Student: The target is a STAS/SEC14 domain-containing protein from a Myxococcales bacterium.

Target sequence: MQDRFDTDTSQYPFVLVTIPSQRVPDEEVLRFIEGQRQMLARRSKHLMLCDARNGHAMPATQRKLFGDWLKESQASSGRYTAGMAIVVDNALIRGALTAVLWLVEPACPTKAVGTVEEGFAYLTECGERAGMSGVRELLDAARRVRRSA

Starting minibinder: MEYETFLEKLDLVKKALKEIKAGSKEERLKLLEEIFDFIFELVDYSPFSPEEKKKLKKIVEKYKKEEKEEIESQ

Co-folded model of the target and the binder:
Amino acid sequence: MQDRFDTDTSQYPFVLVTIPSQRVPDEEVLRFIEGQRQMLARRSKHLMLCDARNGHAMPATQRKLFGDWLKESQASSGRYTAGMAIVVDNALIRGALTAVLWLVEPACPTKAVGTVEEGFAYLTECGERAGMSGVRELLDAARRVRRSA
Amino acid sequence: MEYETFLEKLDLVKKALKEIKAGSKEERLKLLEEIFDFIFELVDYSPFSPEEKKKLKKIVEKYKKEEKEEIESQ
């Protein structure tokens, strides 16, 4: 059970975010957002895998907090997040998210994918397009850690 | 994003949602409510004029109603 947002930067510039499987208090959303703000303040390119396979729908108040954050972070995310893959294994939810991303127009390259491996493949493309060095080695190491964990 | 581009993407979203075949009727109706709540929020946060937002909200409400009726008829 995932009862909070988790941001794992142990393999930075690869970042793993895990979405909680249950509703969380607004304070947890704010702590997560502050962590994202601090990560963007590094002013360094990174790749983000967002594991939402067990995610729970957020209430409207929390969607507003993320909306405000997206607006605040638009310039820095566009500059430093080379790619974001959102892993959603439910085909219904993934299809809906893919369509909605057309409207959102995220500041960084973003894709909804069905598996973790599809996420790593997308992030490899993103990192290489952004000119990051050692992307394949970075993500191969991240794959090994996830399989061992 | 320009108003006309937003309209074109909104129409594409409606068509894409219509093509989703996965899930039970109940799951699809619940997701429909959540997606359209989010789309209304996107309009509210947009830089469009109050008159443009009013027009967009009417279109979004129409699309939601049409998709809901289609799901319920299946």

Tutor: All structures and outcomes here are a model's predictions, unverified by measurement.

Student: Can the A22I mutant out-bind its parent, the starting design?

Tutor: No, it is predicted to tie. In a binder loop, Ile22 touches the target's Ala91 and Leu92 just as alanine does, while nearby Ile20 loses the target's Ala96. The extra bulk finds no new partner, and the parent stays.

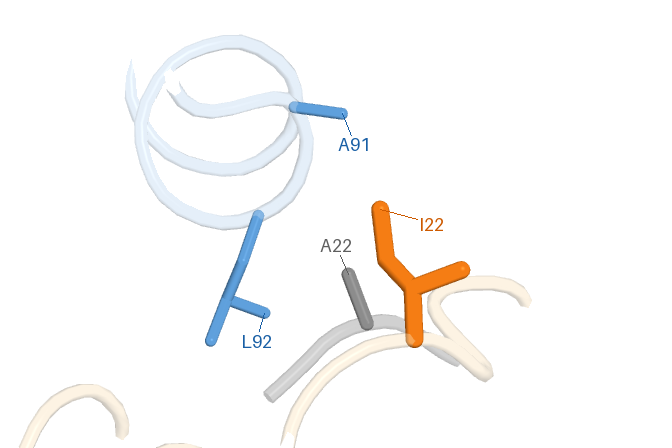
A22I beside the target's Ala91 and Leu92, with the old side chain gray, the new one orange and target residues blue. Only one of the repeated predictions is pictured each time, with dashes for its possible hydrogen bonds; the text follows the consensus of the predictions, so the two can differ.

Student: What does P50E do to affinity?

Tutor: Nothing meaningful; predicted affinity holds steady. Neither proline nor glutamate at this spot in the binder's third helix makes lasting contact with the target. Proline stays.

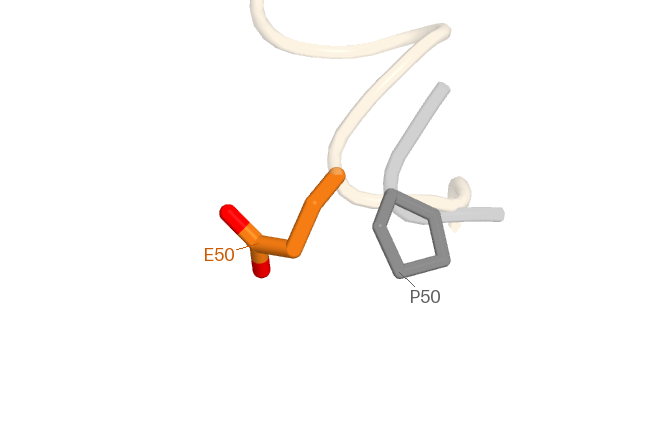
P50E, with no target residue near enough to draw.

Student: Does F6Q compromise recognition of the target?

Tutor: Yes, predicted recognition suffers badly. Phe6, in the binder's first helix, rests against the target's Leu103, and with glutamine the model finds no reliable binding arrangement. A polar amide probably cannot replace that hydrophobic contact.

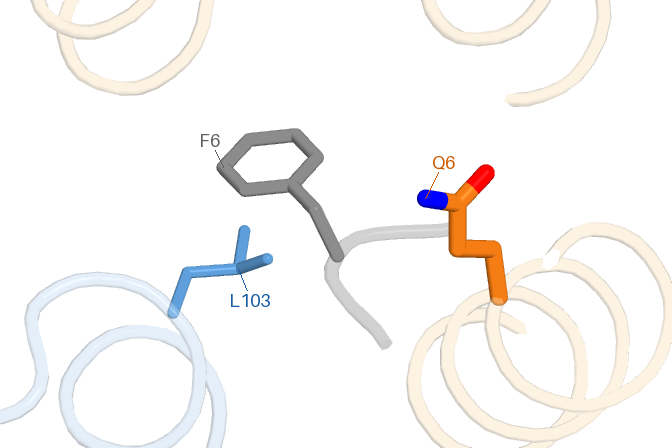
F6Q laid onto the parent's pose, beside the target's Leu103.

Student: A basic question: what does I20V+Y45K do to affinity?

Tutor: It reduces predicted affinity, leaving the binder's placement uncertain. The parent's loop residue Ile20 covers the target's Leu92, Gly95 and Ala96, while its second-helix Tyr45 grazes the target's Lys64 and Asp68. Valine shortens the reach and lysine swaps a ring for a charge; either could be responsible.

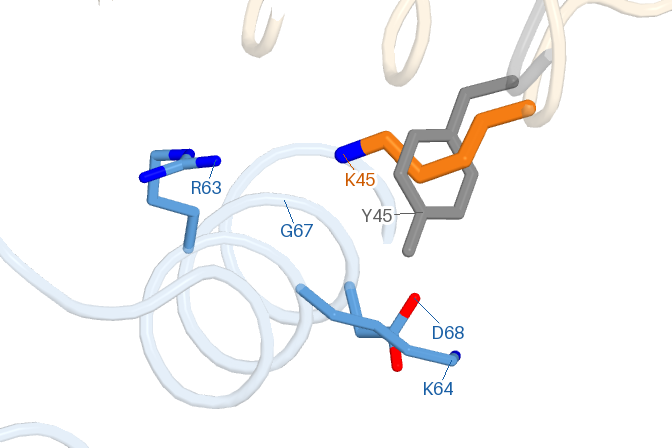
Y45K near the target's Arg63, Lys64, Gly67 and Asp68.

Student: Gain, loss or no change from M1F+I20W?

Tutor: A large predicted loss, with no convincing complex. The parent's Met1 lies against the target's Glu105. Tryptophan may be too bulky where the binder's Ile20 meets the target helix, but its effect cannot be separated from phenylalanine's.

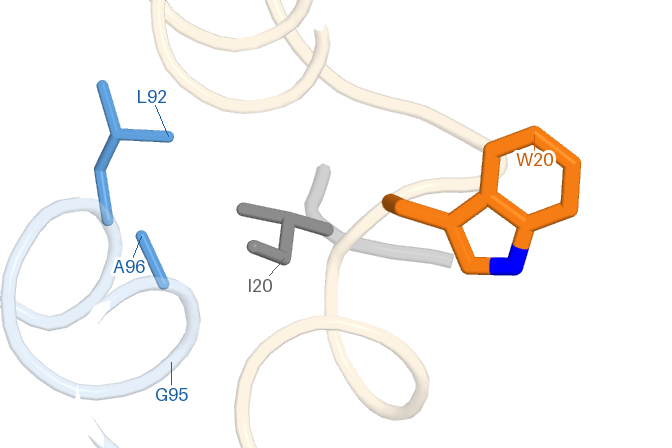
I20W laid onto the parent's pose, beside the target's Leu92, Gly95 and Ala96.

Student: Does L12K+L31K+D37G still hold onto the target as well as before?

Tutor: No, it is expected to hold far less well, and it cannot be placed reliably. In the parent, Leu12 meets the target's Trp102, Leu31 meets its Leu92 and Ala96, and Asp37 brushes its Arg63. The lysines bring charge to hydrophobic contacts, and glycine may loosen the binder's second helix. Any of these could contribute.

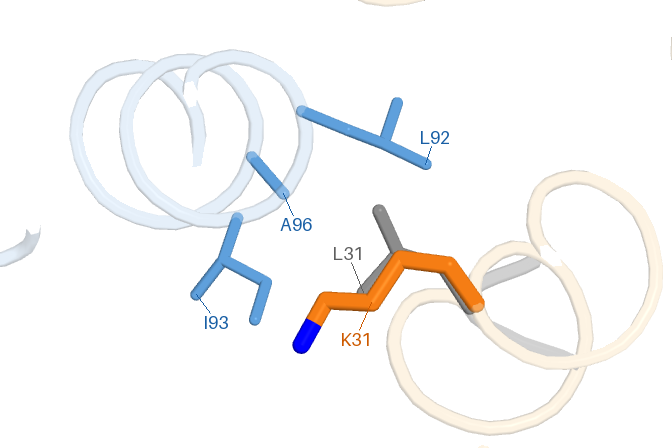
L31K beside the target's Leu92, Ile93 and Ala96.

Student: Can R28I out-bind the parent?

Tutor: No, it is predicted to fall short, with its docking uncertain. Arg28, in the binder's second helix, leans on the target's Leu92. Arginine's long, flexible stem may reach a surface that branched isoleucine cannot.

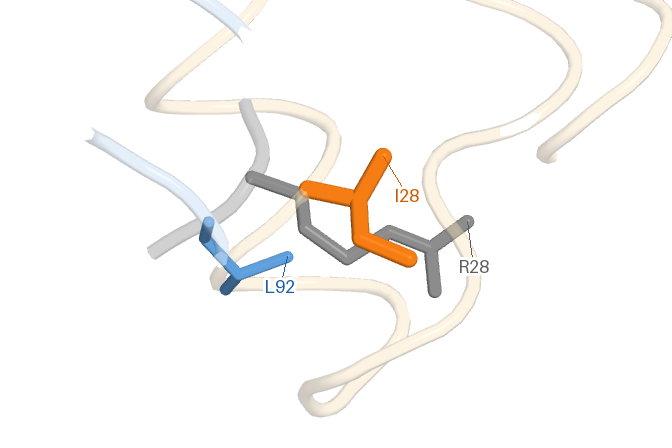
R28I beside the target's Leu92.

Student: What does L31V do to affinity?

Tutor: It raises predicted affinity, and this mutant becomes the parent. In the binder's second helix, Val31 keeps the target's Leu92 but gives up Ala96, while the binder's Ile35 gains the target's Val100. A smaller hydrophobic side chain may let the helix settle more snugly.

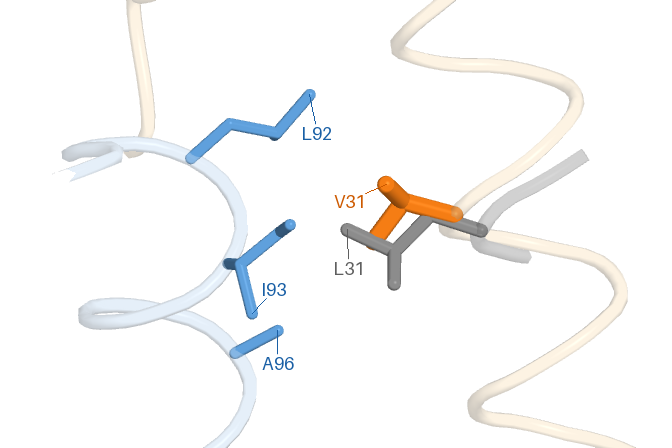
L31V beside the target's Leu92, Ile93 and Ala96.

Student: Does A16V+E41T+Y45F compromise recognition?

Tutor: Yes, severely, in the model. The binder's Val16 adds the target's Ala99 to its Trp102 contact. Binder position 41 trades a salt bridge with the target's Arg63 for a hydrogen bond. The binder's Phe45 keeps the target's Lys64 and gains Gly67, but lacks the backbone hydrogen bond with Lys71. Meanwhile, the binder's Ala22 loses the target's Ala91 and Leu92. The losses apparently outweigh the added packing, though no single substitution can be blamed.

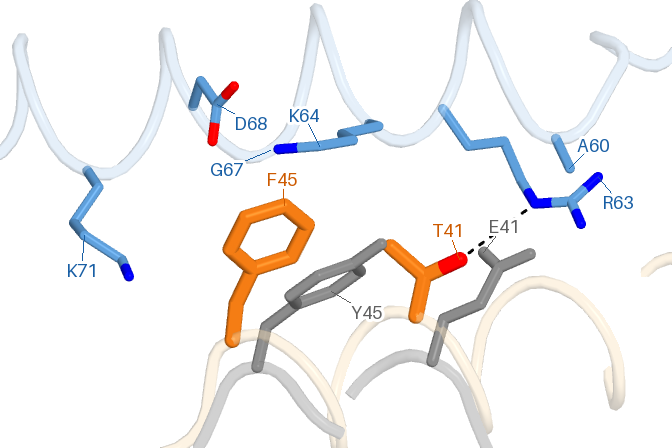
Y45F and E41T near the target's Arg63, Lys64, Gly67 and Lys71.

Student: In simple terms, what does L42Y+E61L+S73N do to affinity?

Tutor: It raises computed affinity, and all three substitutions enter the parent. In the binder's second helix, Leu42 touches the target's Leu103 and Val104; tyrosine keeps only Val104 but also hydrogen-bonds to its backbone. The target's Leu103 gains the binder's Lys9 and loses its Val13. Binder positions 61 and 73, in the third helix, make no lasting target contact before or after, so the hydrogen bond is a plausible explanation, though L42Y is not tested alone.

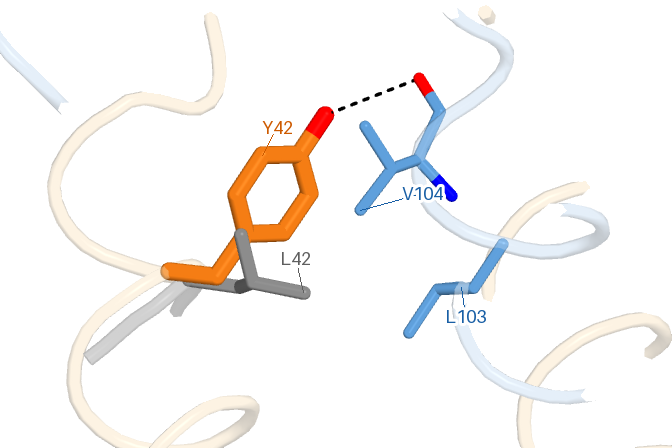
L42Y beside the target's Leu103 and Val104.

Student: Gain, loss or no change from V31L+F38Y+E41K?

Tutor: A large computed loss, without a dependable bound structure. V31L undoes an earlier improvement. F38Y adds a hydroxyl where the binder's ring meets the target's hydrophobic Val100 and Val104. E41K replaces the salt-bridge partner of the target's Arg63 with a like charge. Each might hurt.

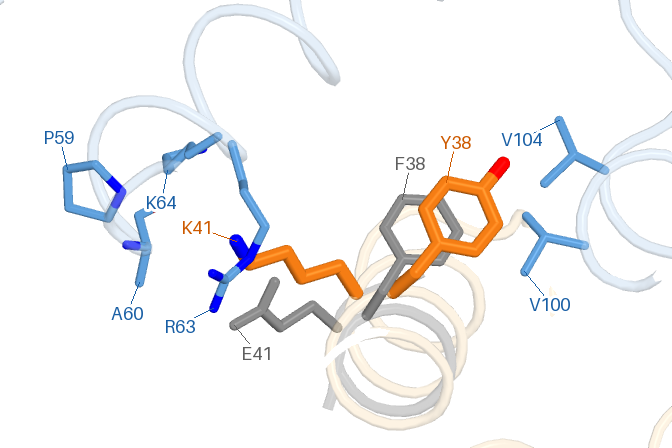
F38Y and E41K laid onto the parent's pose, near the target's Arg63, Val100 and Val104.

Student: Does A16V+V31F hold on as well as the parent?

Tutor: No, its modelled grip is far weaker. The binder's Val16 again adds the target's Ala99, and Phe31 reaches beyond the target's Leu92 to Ile93 and Ala96. The binder's Ile20 also gains that alanine. However, the binder's Ala22 and Arg28 both lose the target's Leu92, and Ala22 also loses its Ala91 contact. Added bulk may prop this end of the binder away. Both mutants containing A16V lose those Ala22 contacts, which is suggestive without isolating it.

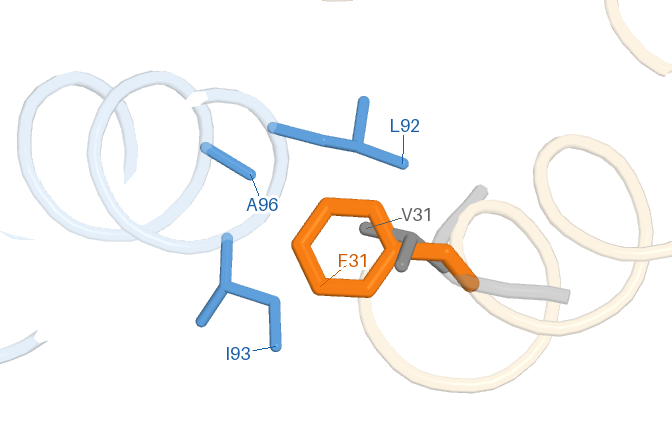
V31F beside the target's Leu92, Ile93 and Ala96.

Student: Can F6K+I20L+F38L out-bind the parent?

Tutor: No, it is predicted to fall far short, with no trustworthy placement. In the parent, Phe6 covers the target's Leu103, Ile20 its Leu92 and Gly95, and Phe38 its Val100 and Val104. Given F6Q, losing the binder's Phe6 could suffice, so this says little about either leucine.

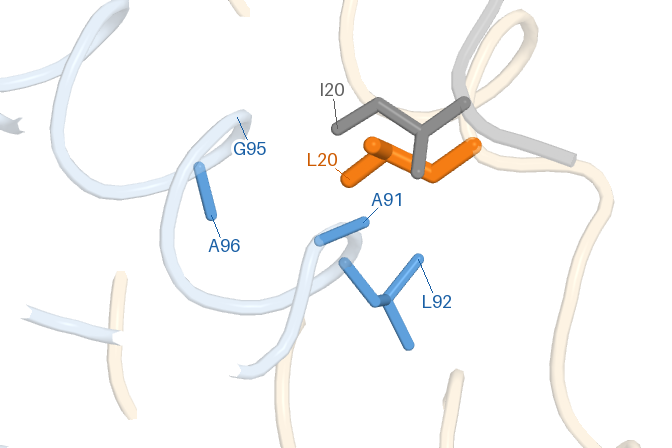
I20L beside the target's Ala91, Leu92, Gly95 and Ala96.

Student: What does Y45Q do to affinity?

Tutor: Nothing meaningful is predicted, so the parent stays. Its Tyr45 now lies against the target's Gly67 and Asp68, hydrogen-bonding to Asp68 and the Lys64 backbone. Glutamine instead makes a backbone hydrogen bond with the target's Lys71, and the binder's Tyr42 loses its hydrogen bond. The contacts do not explain why this costs so little.

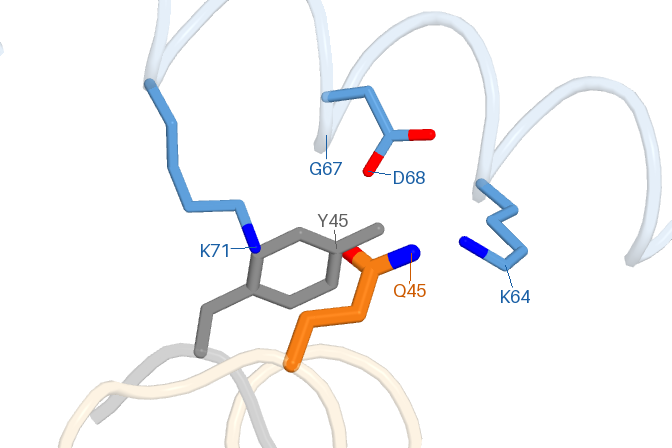
Y45Q near the target's Lys64, Gly67, Asp68 and Lys71.

Student: Does I20L+A22I compromise recognition?

Tutor: No, predicted recognition improves, making this the new parent. The binder's Leu20 keeps the target's Leu92 and Gly95 and adds Ala96, while its Ile22 retains the target's Ala91 and Leu92. Leucine branches farther from the backbone than isoleucine, which may suit the shallow surface over glycine and alanine. A22I alone ties in the starting design, hinting that leucine matters, but the pair may cooperate.

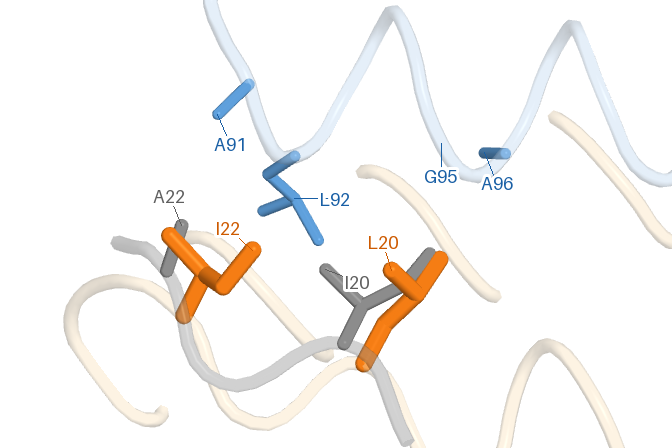
I20L and A22I beside the target's Ala91, Leu92, Gly95 and Ala96.

Student: Another basic question: what does K9R+L12I do to affinity?

Tutor: It leaves predicted affinity alone, and neither substitution is kept. Like lysine, the binder's first-helix Arg9 forms a salt bridge with the target's Glu105 and hydrogen-bonds to its Trp102 backbone, but packing shifts from Leu103 to Trp102. The binder's Ile12 and Val13 also gain that tryptophan, and its Leu10 gains the target's Leu103. Perhaps offsetting this, the target's Val104 loses packing from the binder's Phe38 and the hydrogen bond from Tyr42.

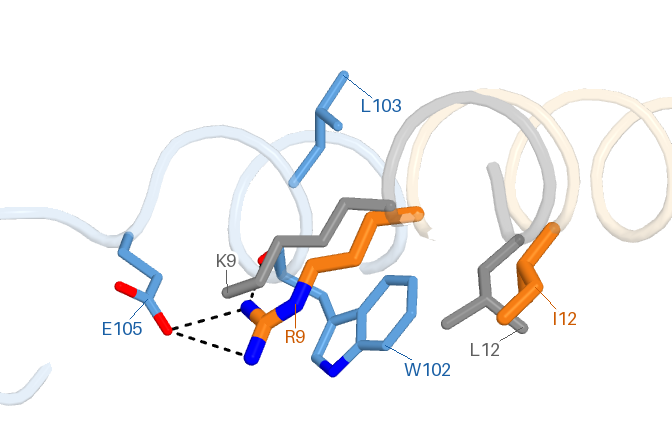
K9R and L12I beside the target's Trp102, Leu103 and Glu105.

Student: Which design is best overall?

Tutor: The one carrying I20L+A22I+L31V+L42Y+E61L+S73N. It is predicted to be far better than the start, with a confidently modelled interface.

Final sequence: MEYETFLEKLDLVKKALKELKIGSKEERLKVLEEIFDFIFEYVDYSPFSPEEKKKLKKIVLKYKKEEKEEIENQ

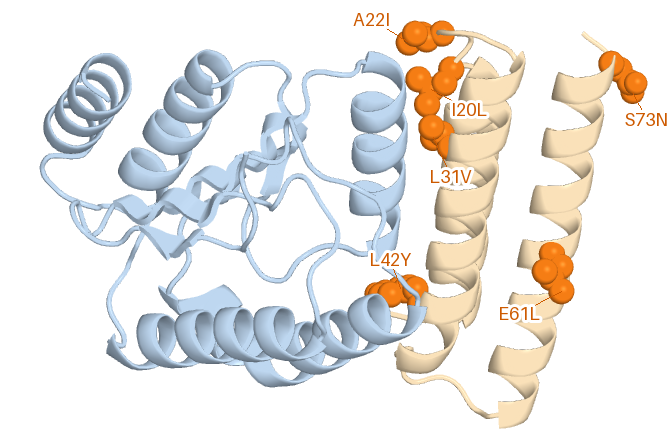
The final complex, with the target pale blue, the binder pale orange and side chains that differ from the start as orange spheres.

Student: What does this target want from a binder?

Tutor: The predictions favor closely fitted hydrophobic coverage of the target helix from Ala91 to Val104. On the binder, that means Phe6 against the target's Leu103, and Ile35 and Phe38 around its Val100. Around the target's Leu92, they favor binder residues Leu20, Ile22, a long Arg28 and a compact Val31.

At the edges, the favored design pairs its Lys9 with the target's Glu105, its Glu41 with the target's Arg63, and its Tyr42 with the target's Val104 backbone. Binder position 45 accepts tyrosine or glutamine.

The predictions argue against a polar residue at binder position 6 and isoleucine at 28. Less certainly, because the substitutions come in groups, they discourage charge at 12 or 31, extra bulk at 16, large rings at 20 or 31, and losing the acid at 41. They favor side chains that fit without displacing their neighbors over those that simply touch more of the target.